Fitting a nanobody to a cyanovirin-N domain

How can a binder grip a surface that mixes exposed strand backbone, aromatic rings and charged side chains? Backbone groups need well-aligned hydrogen-bond partners, rings need nonpolar company, and charges need compensation for any water they lose. This site on a cyanovirin-N domain-containing protein from leotiomyceta poses all of these problems to a 121-residue nanobody.

The target sequence is: MKLNTIMLLPAFATAIHAWTLVLGGQVFDGKGNRGCSRVTANAGSRLDWDRAILSSCCVHLYSDAGCSKQNGYSCSDWEKNLGQNVRAFKVTDC

The starting nanobody is: QVQLVESGGGLVQAGDSLRLSCAASGLTFSRYSMGWFRQAPGREREFVASITWSGRTAYGTDSVKGRFAISRDNAKNTMYLQMNSLKPEDTAVYYCAADPIDGGFVNPDYWGQGTQVTVSS

This is the structural model for those sequences.
Amino acid sequence: MKLNTIMLLPAFATAIHAWTLVLGGQVFDGKGNRGCSRVTANAGSRLDWDRAILSSCCVHLYSDAGCSKQNGYSCSDWEKNLGQNVRAFKVTDC
Amino acid sequence: QVQLVESGGGLVQAGDSLRLSCAASGLTFSRYSMGWFRQAPGREREFVASITWSGRTAYGTDSVKGRFAISRDNAKNTMYLQMNSLKPEDTAVYYCAADPIDGGFVNPDYWGQGTQVTVSS
């Protein structure tokens, strides 16, 4: 047990099967599909998507809170600053 | 130097079809995902459709998905947007975009200059 693990909590053993998403200054994670999930992320903010090594999951980003106006997606790891606002996401194809 | 050049825009009547083309140069086309965006005056730029280098497609809304079809021809370094059943609300400048990942498009690396599509009622 290391004292520098404040950001590296008990999910380490499952990280190779779990996706993570940094969006809107928040961290999301999961092992499977995820329905329309609201978030407020503005243009200029950071996106970091890690689909996990053993998954085929895709993230879908939406400009509206109801997941009807898609403005991006990736089925691979993805790091980028947003060029548009994002108001919701889904995870599919896990 | 990367260049994306759109063509095929014009003035048409509601219900007509148009096919837009985006010719790419200065990049290894097979390593880029390609997409279309549009912007009408006074509105935010809107995602229309994308096709990844692996051939996966996505559309911005259900209305567009039912009427528009994106495709690519890697041998010709060209992406296409077939637009059917055009409506006045499809009037916009259409921009080609490219991103060097299998997905993307919230901030594409490269943009074309745009082609005007005008749909009169």

All structures here are computed, and the effect of each mutation is inferred from a prediction rather than measured.

In the starting model, the binder's CDR2 loop and nearby framework lie along target residues Lys69 to Cys75, while its CDR3 loop reaches target Tyr73, Trp78 and Lys80 to Gly83. Each candidate mutates the best design so far, initially this starting nanobody.

How does binding shift, if at all, with G104A? It is predicted to shift downward. In CDR3, Gly104 makes a backbone-to-backbone hydrogen bond with target Tyr73. Alanine keeps that bond, but binder Arg56 stops resting against Tyr73. The cost may therefore be indirect, although the contacts do not show how the added methyl group causes it. Glycine stays.

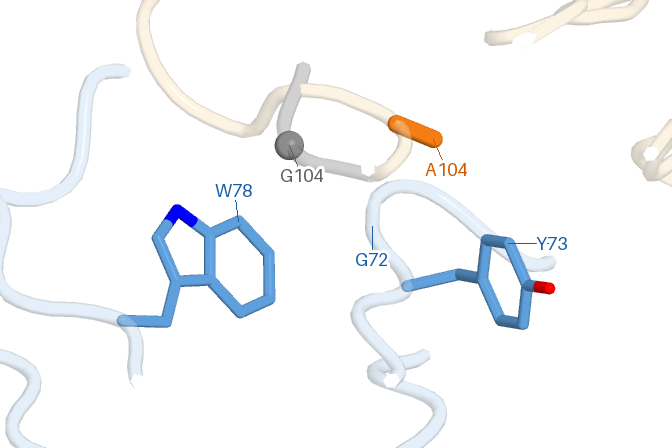
G104A near target Gly72, Tyr73 and Trp78, with the old side chain in gray, the new one in orange and target residues in blue. Throughout, dashed lines are the polar contacts of just the one model drawn; the discussion ignores those that don't recur across predictions.

Is A58L+P108R expected to increase affinity? No; a large decrease is expected. Ala58 in CDR2 sits against target Tyr73, and Pro108 in CDR3 only grazes target Lys80. The candidate cannot be placed reliably on the target. Leucine might crowd the ring, or arginine might repel the lysine, but the effects cannot be separated. Neither mutation is kept.

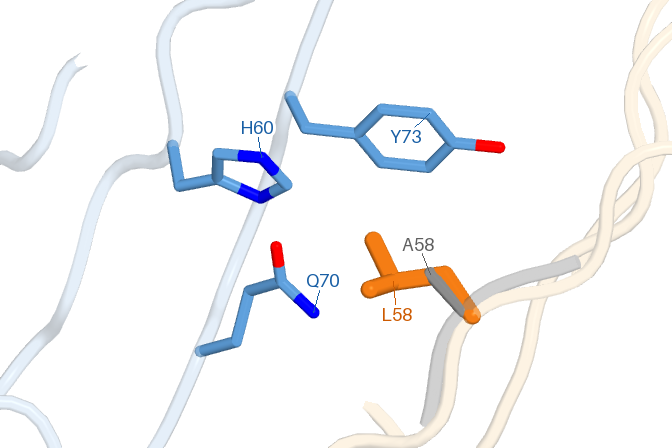
A58L laid onto the earlier design's pose, with target His60, Gln70 and Tyr73.

Is binding gained or reduced with I101L+G104I? Gained, according to the prediction. In CDR3, Ile101 touches target Trp78, while leucine, which branches farther from the backbone, reaches Ser74 as well. Ile104 retains the backbone bond to target Tyr73. Elsewhere, binder Ser50 gains packing and a hydrogen bond with Tyr73, binder Arg56 trades its Tyr73 contacts for a salt bridge to target Asp93, and binder Val106 leaves Trp78.

The benefit may come from this wider rearrangement, and neither mutation can be credited alone. Position 104 evidently has room for a side chain in this setting, so bulk alone is a poor explanation for the alanine result. Both mutations are carried forward.

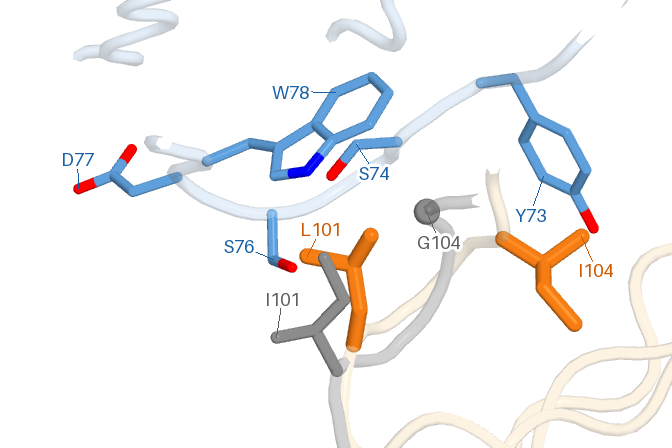
I101L+G104I with target Tyr73, Ser74, Ser76, Asp77 and Trp78.

How would you describe the impact of D102Y+V106G on binding? Strongly negative, the model suggests. In CDR3, Asp102 lies against target Cys75 and makes backbone hydrogen bonds with Cys75 and Ser76, while Val106 touches target Gly83 and Gln84. No dependable complex emerges after the change. Tyrosine may be too large, and glycine removes packing surface while loosening the loop, so either could be responsible. The pair is dropped.

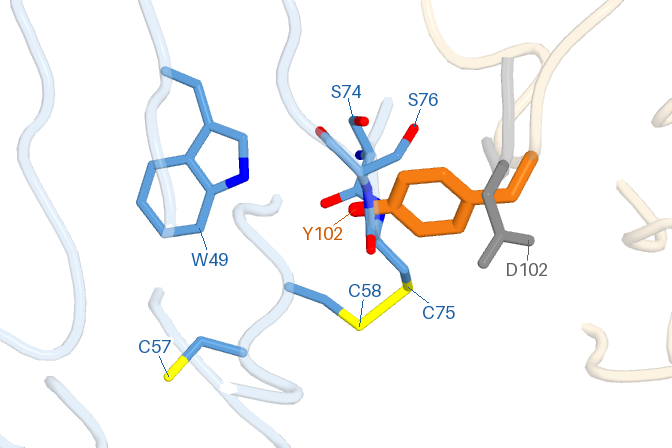
D102Y superimposed on the earlier design's pose, near target Trp49, Cys58, Cys75 and Ser76.

Imagine a binder that differs from the best design so far only by N107G. How would its affinity compare? Its predicted affinity is much lower. Asn107 in CDR3 has a backbone hydrogen bond with target Lys80, bonds to the backbone of Asn81, and touches Lys80 and Gly83. With glycine, the binder's placement becomes uncertain, plausibly because a short polar side chain helps fasten the loop to this strand. Asparagine stays.

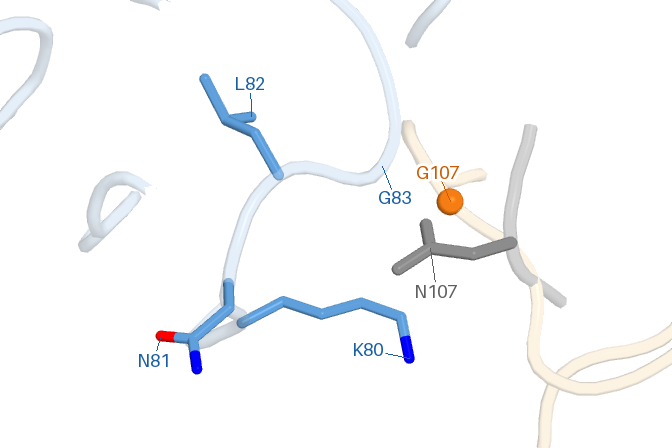
N107G beside target Lys80, Asn81, Leu82 and Gly83.

Which way, if any, does binding shift with A58I+L101Y? It shifts sharply downward in the prediction. Binder Ile58 still touches target Tyr73. Binder Tyr101 keeps target Trp78 but leaves Ser74, instead meeting Lys80 and hydrogen bonding to the backbone of Glu79. Binder Arg56 and Val106 gain packing, yet binder Ser50 loses its hold on Tyr73 and binder Phe47 loses target Asn71. The larger side chains may unsettle the fit by more than the new contacts repay. Neither is kept.

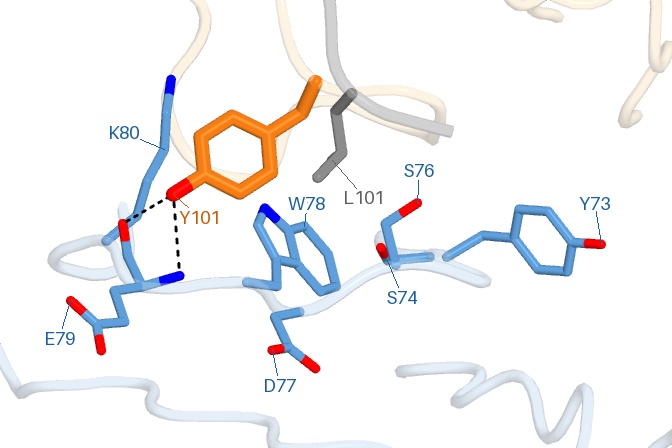
L101Y among target Ser74, Trp78, Glu79 and Lys80.

Is F105I expected to increase affinity? No; a steep decrease is expected. Phe105 in CDR3 nestles among target Leu61, Asn71, Gly72, Trp78, Leu82 and Val86, a largely nonpolar pocket. The isoleucine candidate finds no convincing position on the target. Although also hydrophobic, a shorter, branched side chain probably cannot fill the space that a flat ring occupies. Phenylalanine stays.

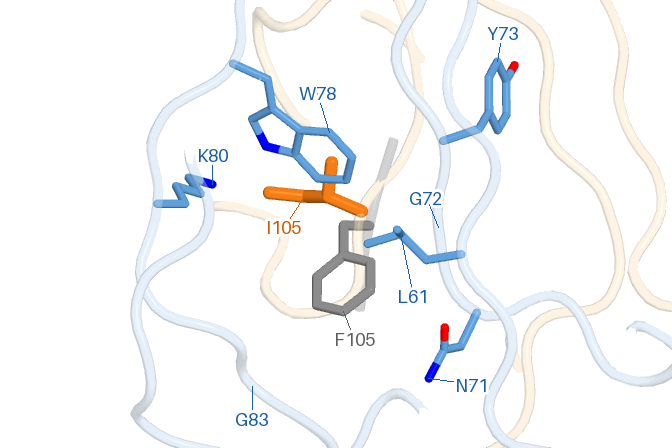
F105I with target Leu61, Asn71, Gly72 and Trp78.

Is binding gained or reduced with D102R? Greatly reduced, as modelled. Binder Asp102's contacts with target Cys75 and Ser76 give way to an unresolved arrangement. Its hydrogen bonds involve backbone, but the side chain can still matter: aspartate may support a loop shape that long, positive arginine does not. The mutation is discarded.

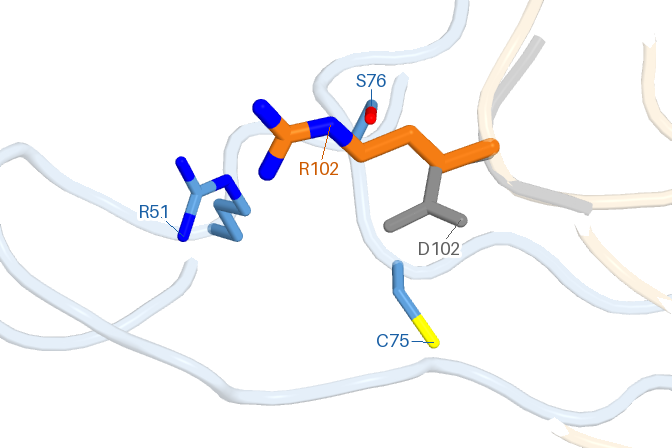
D102R near target Arg51, Cys75 and Ser76.

What impact does R56N have on binding? A strongly negative one is predicted. Arg56 in CDR2 leans on target Cys75 and forms a salt bridge with Asp93, whereas asparagine makes no lasting contact. Binder Ile104 and Val106 pick up packing, but binder Ser50 loses target Tyr73. Arginine's reach and positive charge both seem useful here, and it is retained.

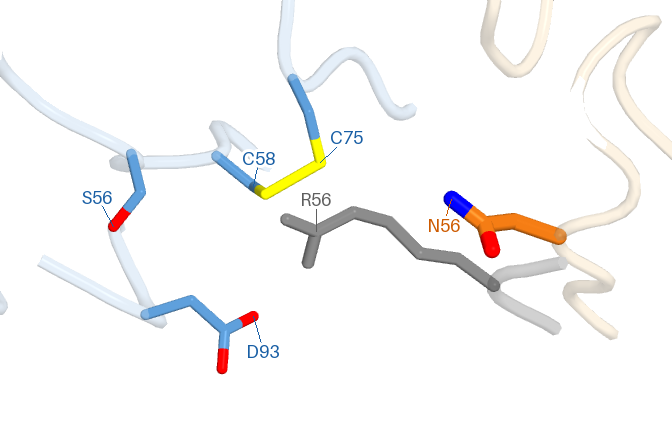
R56N with target Ser56, Cys58, Cys75 and Asp93.

Suppose the only change is N107H. How does affinity compare? It is computed to be much lower. Binder His107 preserves the backbone hydrogen bond with target Lys80 and the contact with Gly83, but loses the packing against Lys80 and the bond to the Asn81 backbone. Together with the glycine result, this suggests that asparagine's particular geometry matters more than polarity alone. Histidine is not kept.

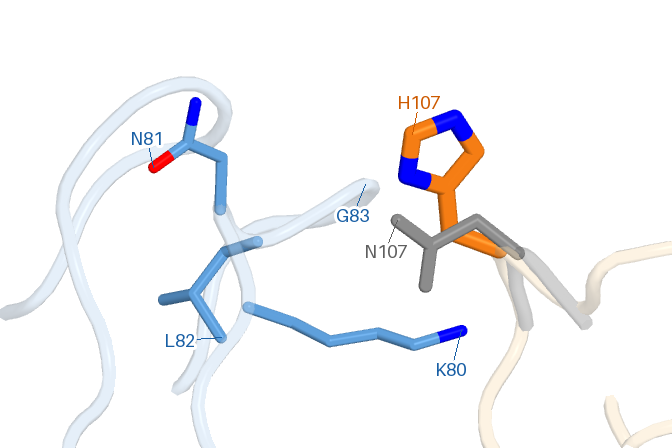
N107H alongside target Lys80 through Gly83.

Can you tell how binding shifts with S50I+V106F? It is predicted to shift far downward. Ser50 in CDR2 touches and hydrogen bonds to target Tyr73, and binder Val106 lies against target Gly83 and Gln84. The candidate has no trustworthy bound structure. Isoleucine removes a hydroxyl and phenylalanine may overcrowd its site, but their shares of the loss are unknown. Both are dropped.

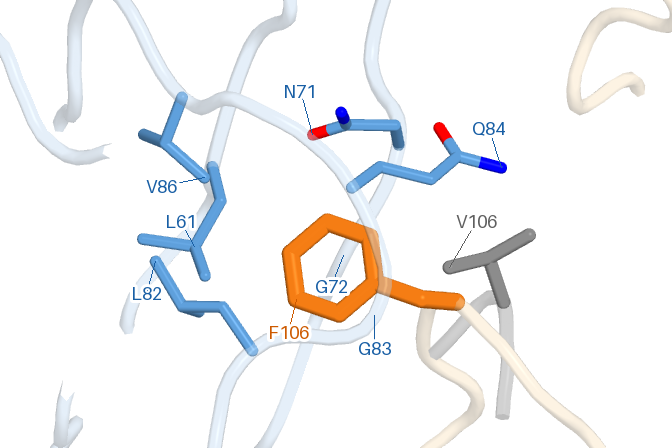
V106F near target Leu61, Leu82, Gly83, Gln84 and Val86.

Should Y59L increase affinity? No; a large decrease is expected. Tyr59 in CDR2 engages target Gln70 through a backbone hydrogen bond, which leucine could in principle preserve, yet the model no longer settles on a complex. The contacts do not explain this, though the ring may support the nanobody's own structure. Tyrosine stays.

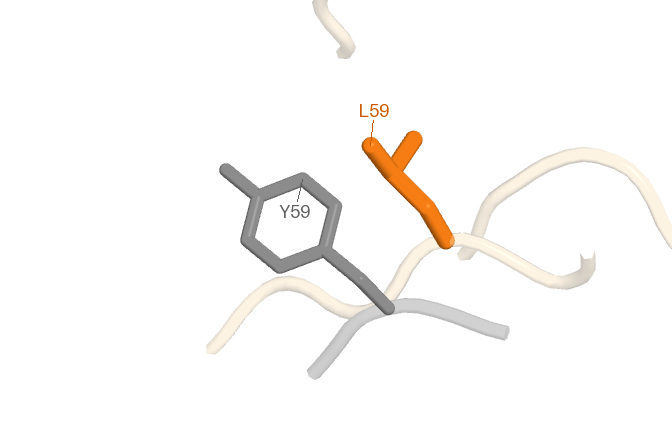
Y59L, with no target residue close enough to be drawn.

Is binding gained or reduced with P108V? Gained, and by a large predicted margin. Binder Pro108 only brushes target Lys80, and valine has no steady contact with the target. Nearby, binder Phe105 gains target Gln84, and binder Asn107 gains a hydrogen bond to the backbone of target Gly83. Target Lys80 loses its salt bridge with binder Asp99 and its backbone bond with Asn107.

Proline restricts backbone geometry, so replacing it may let neighboring CDR3 residues seat better. The result also suggests that losing proline is not in itself the trouble with A58L+P108R. P108V joins I101L+G104I in the best design so far.

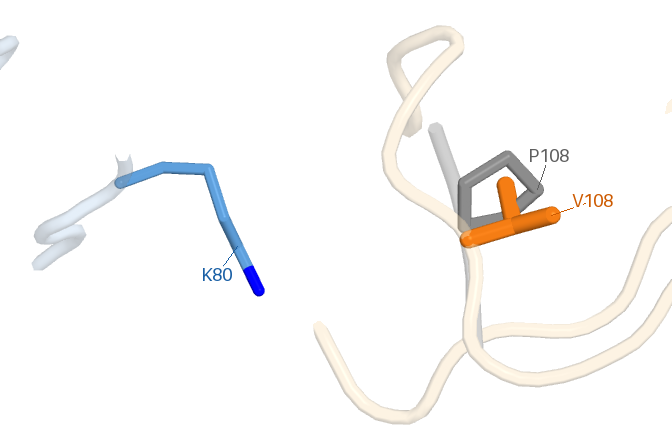
P108V with target Lys80.

How would you describe the effect of D102S+G103L? Strongly negative for predicted binding. Binder Asp102 holds target Cys75 and Ser76, while its CDR3 neighbor Gly103 skims target Tyr73 and Ser74. The new candidate cannot be positioned with confidence. Either mutation might distort this stretch of the loop, and neither is kept.

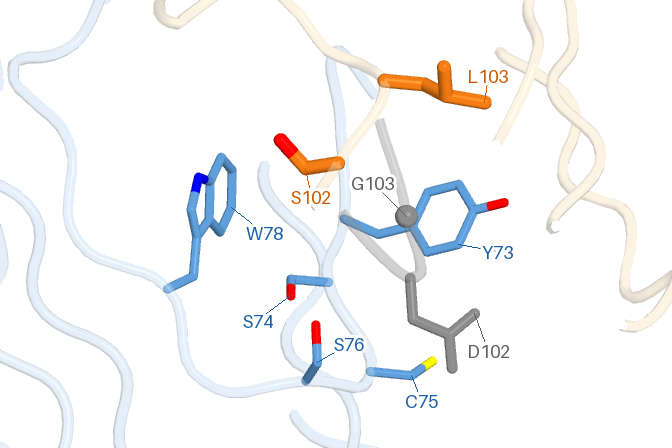
D102S+G103L laid onto the earlier design's pose, with target Tyr73 through Ser76 and Trp78.

Imagine the best design so far with Y59S+N107E. How would its affinity compare? Much lower affinity is predicted. Binder Tyr59 has its backbone bond with target Gln70, and binder Asn107 now touches target Lys80 and bonds to the backbones of Asn81 and Gly83. No reliable interface remains to inspect. Glutamate is longer than asparagine and lacks its side-chain hydrogen-bond donor, but position 59 is also sensitive on its own, so blame cannot be assigned. Both are discarded.

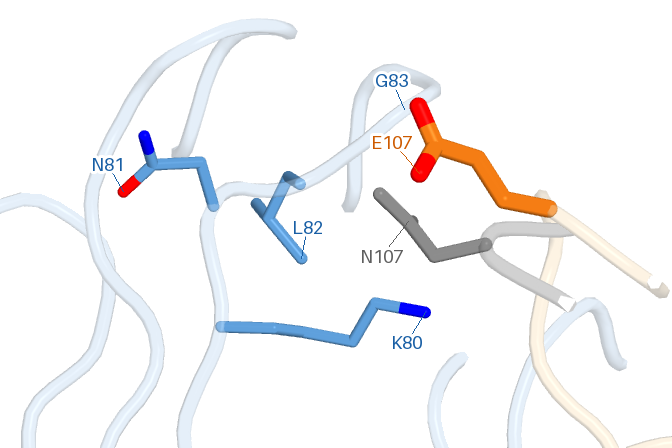
N107E beside target Lys80, Asn81, Leu82 and Gly83.

Does binding shift with G103M, and in which direction? It shifts steeply downward in the model. Binder Gly103 has only glancing contact with target Tyr73 and Ser74, yet methionine leaves the binding arrangement undefined. The loop may need a bend or close approach that only glycine readily allows, which would also fit the candidate containing Leu103. Glycine stays.

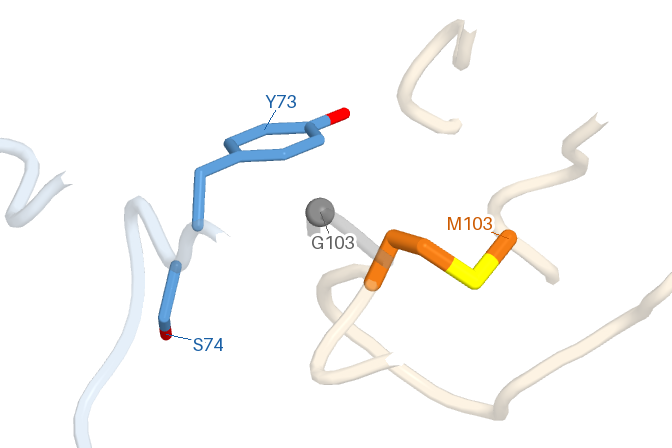
G103M near target Tyr73 and Ser74.

Is D102G expected to raise affinity? No; a large drop is expected. Where binder Asp102 meets target Cys75 and Ser76, the glycine candidate offers no dependable placement. Excess bulk cannot be the common explanation at this position, since candidates with small and large replacements all fare poorly. Aspartate's own shape or charge probably helps organize the loop, and it is retained.

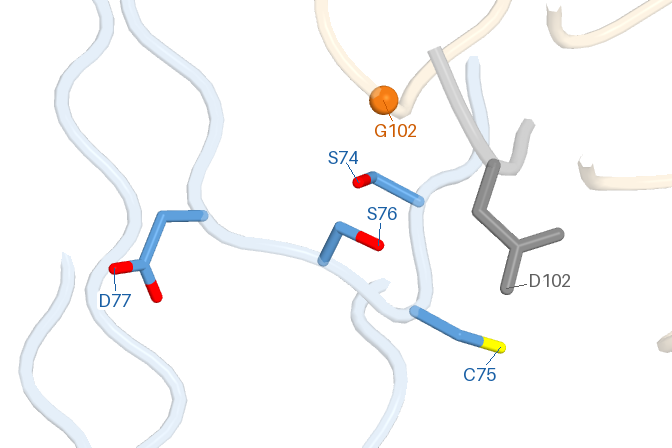
D102G with target Ser74, Cys75, Ser76 and Asp77.

Is binding gained or reduced with F105P? Greatly reduced, the prediction says. Binder Phe105 contacts target Leu61, Asn71, Gly72, Trp78, Leu82 and Gln84, and with proline no clear complex forms in the model. As with isoleucine, the pocket probably goes underfilled, and proline may also bend the backbone unfavorably. The mutation is dropped.

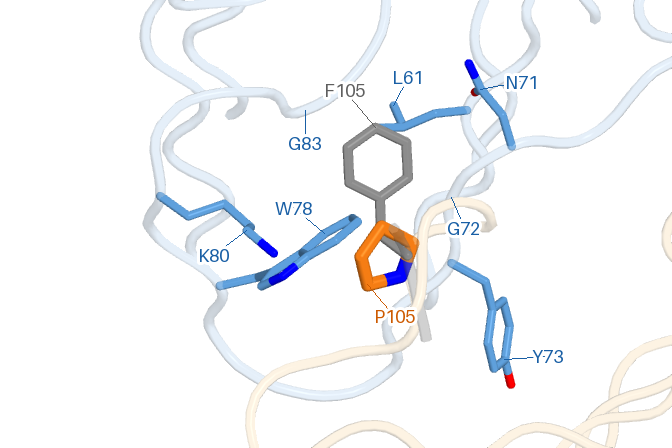
F105P among target Leu61, Asn71, Gly72 and Trp78.

The best design overall carries I101L+G104I+P108V. It has a confidently modelled interface and is predicted to bind far better than the starting nanobody.

Its sequence is: QVQLVESGGGLVQAGDSLRLSCAASGLTFSRYSMGWFRQAPGREREFVASITWSGRTAYGTDSVKGRFAISRDNAKNTMYLQMNSLKPEDTAVYYCAADPLDGIFVNVDYWGQGTQVTVSS

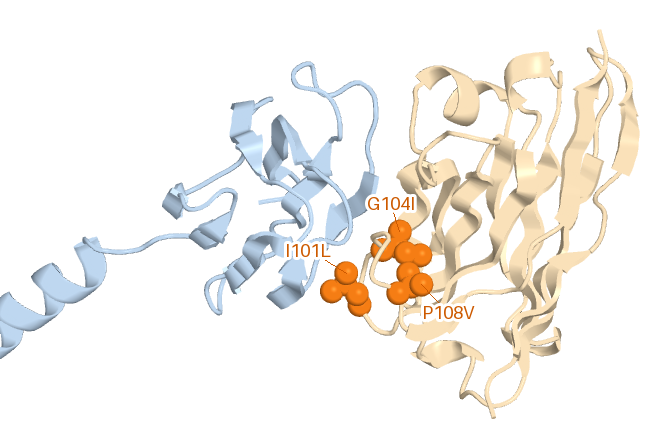
The whole final complex, with the target in pale blue, the binder in pale orange and the side chains of I101L+G104I+P108V as orange spheres.

What, then, does this target want from a binder? In CDR3, the predictions favor the aromatic ring of Phe105 in the pocket around target Leu61, Trp78 and Leu82. They favor Asp102 beside target Cys75 and Ser76, glycine at 103, and the short amide of Asn107 against the backbone of target Asn81 and Gly83. Aliphatic Leu101 and Ile104 are favored as a pair near target Trp78 and Tyr73, and valine is preferred to proline at binder position 108, apparently through its effect on neighbors.

In CDR2, the predictions favor long, positive Arg56 reaching target Asp93, and the retention of Tyr59. Small Ser50 and Ala58 beside target Tyr73 also look worth keeping, as does Val106 in CDR3, although that evidence comes only from paired mutations. The changes to avoid in the binder are removing the ring at 105, replacing Asp102 or Asn107, adding bulk at 103, and making 56 short and neutral. A residue with little target contact can still matter greatly to predicted binding, probably by shaping the loop that carries the interface.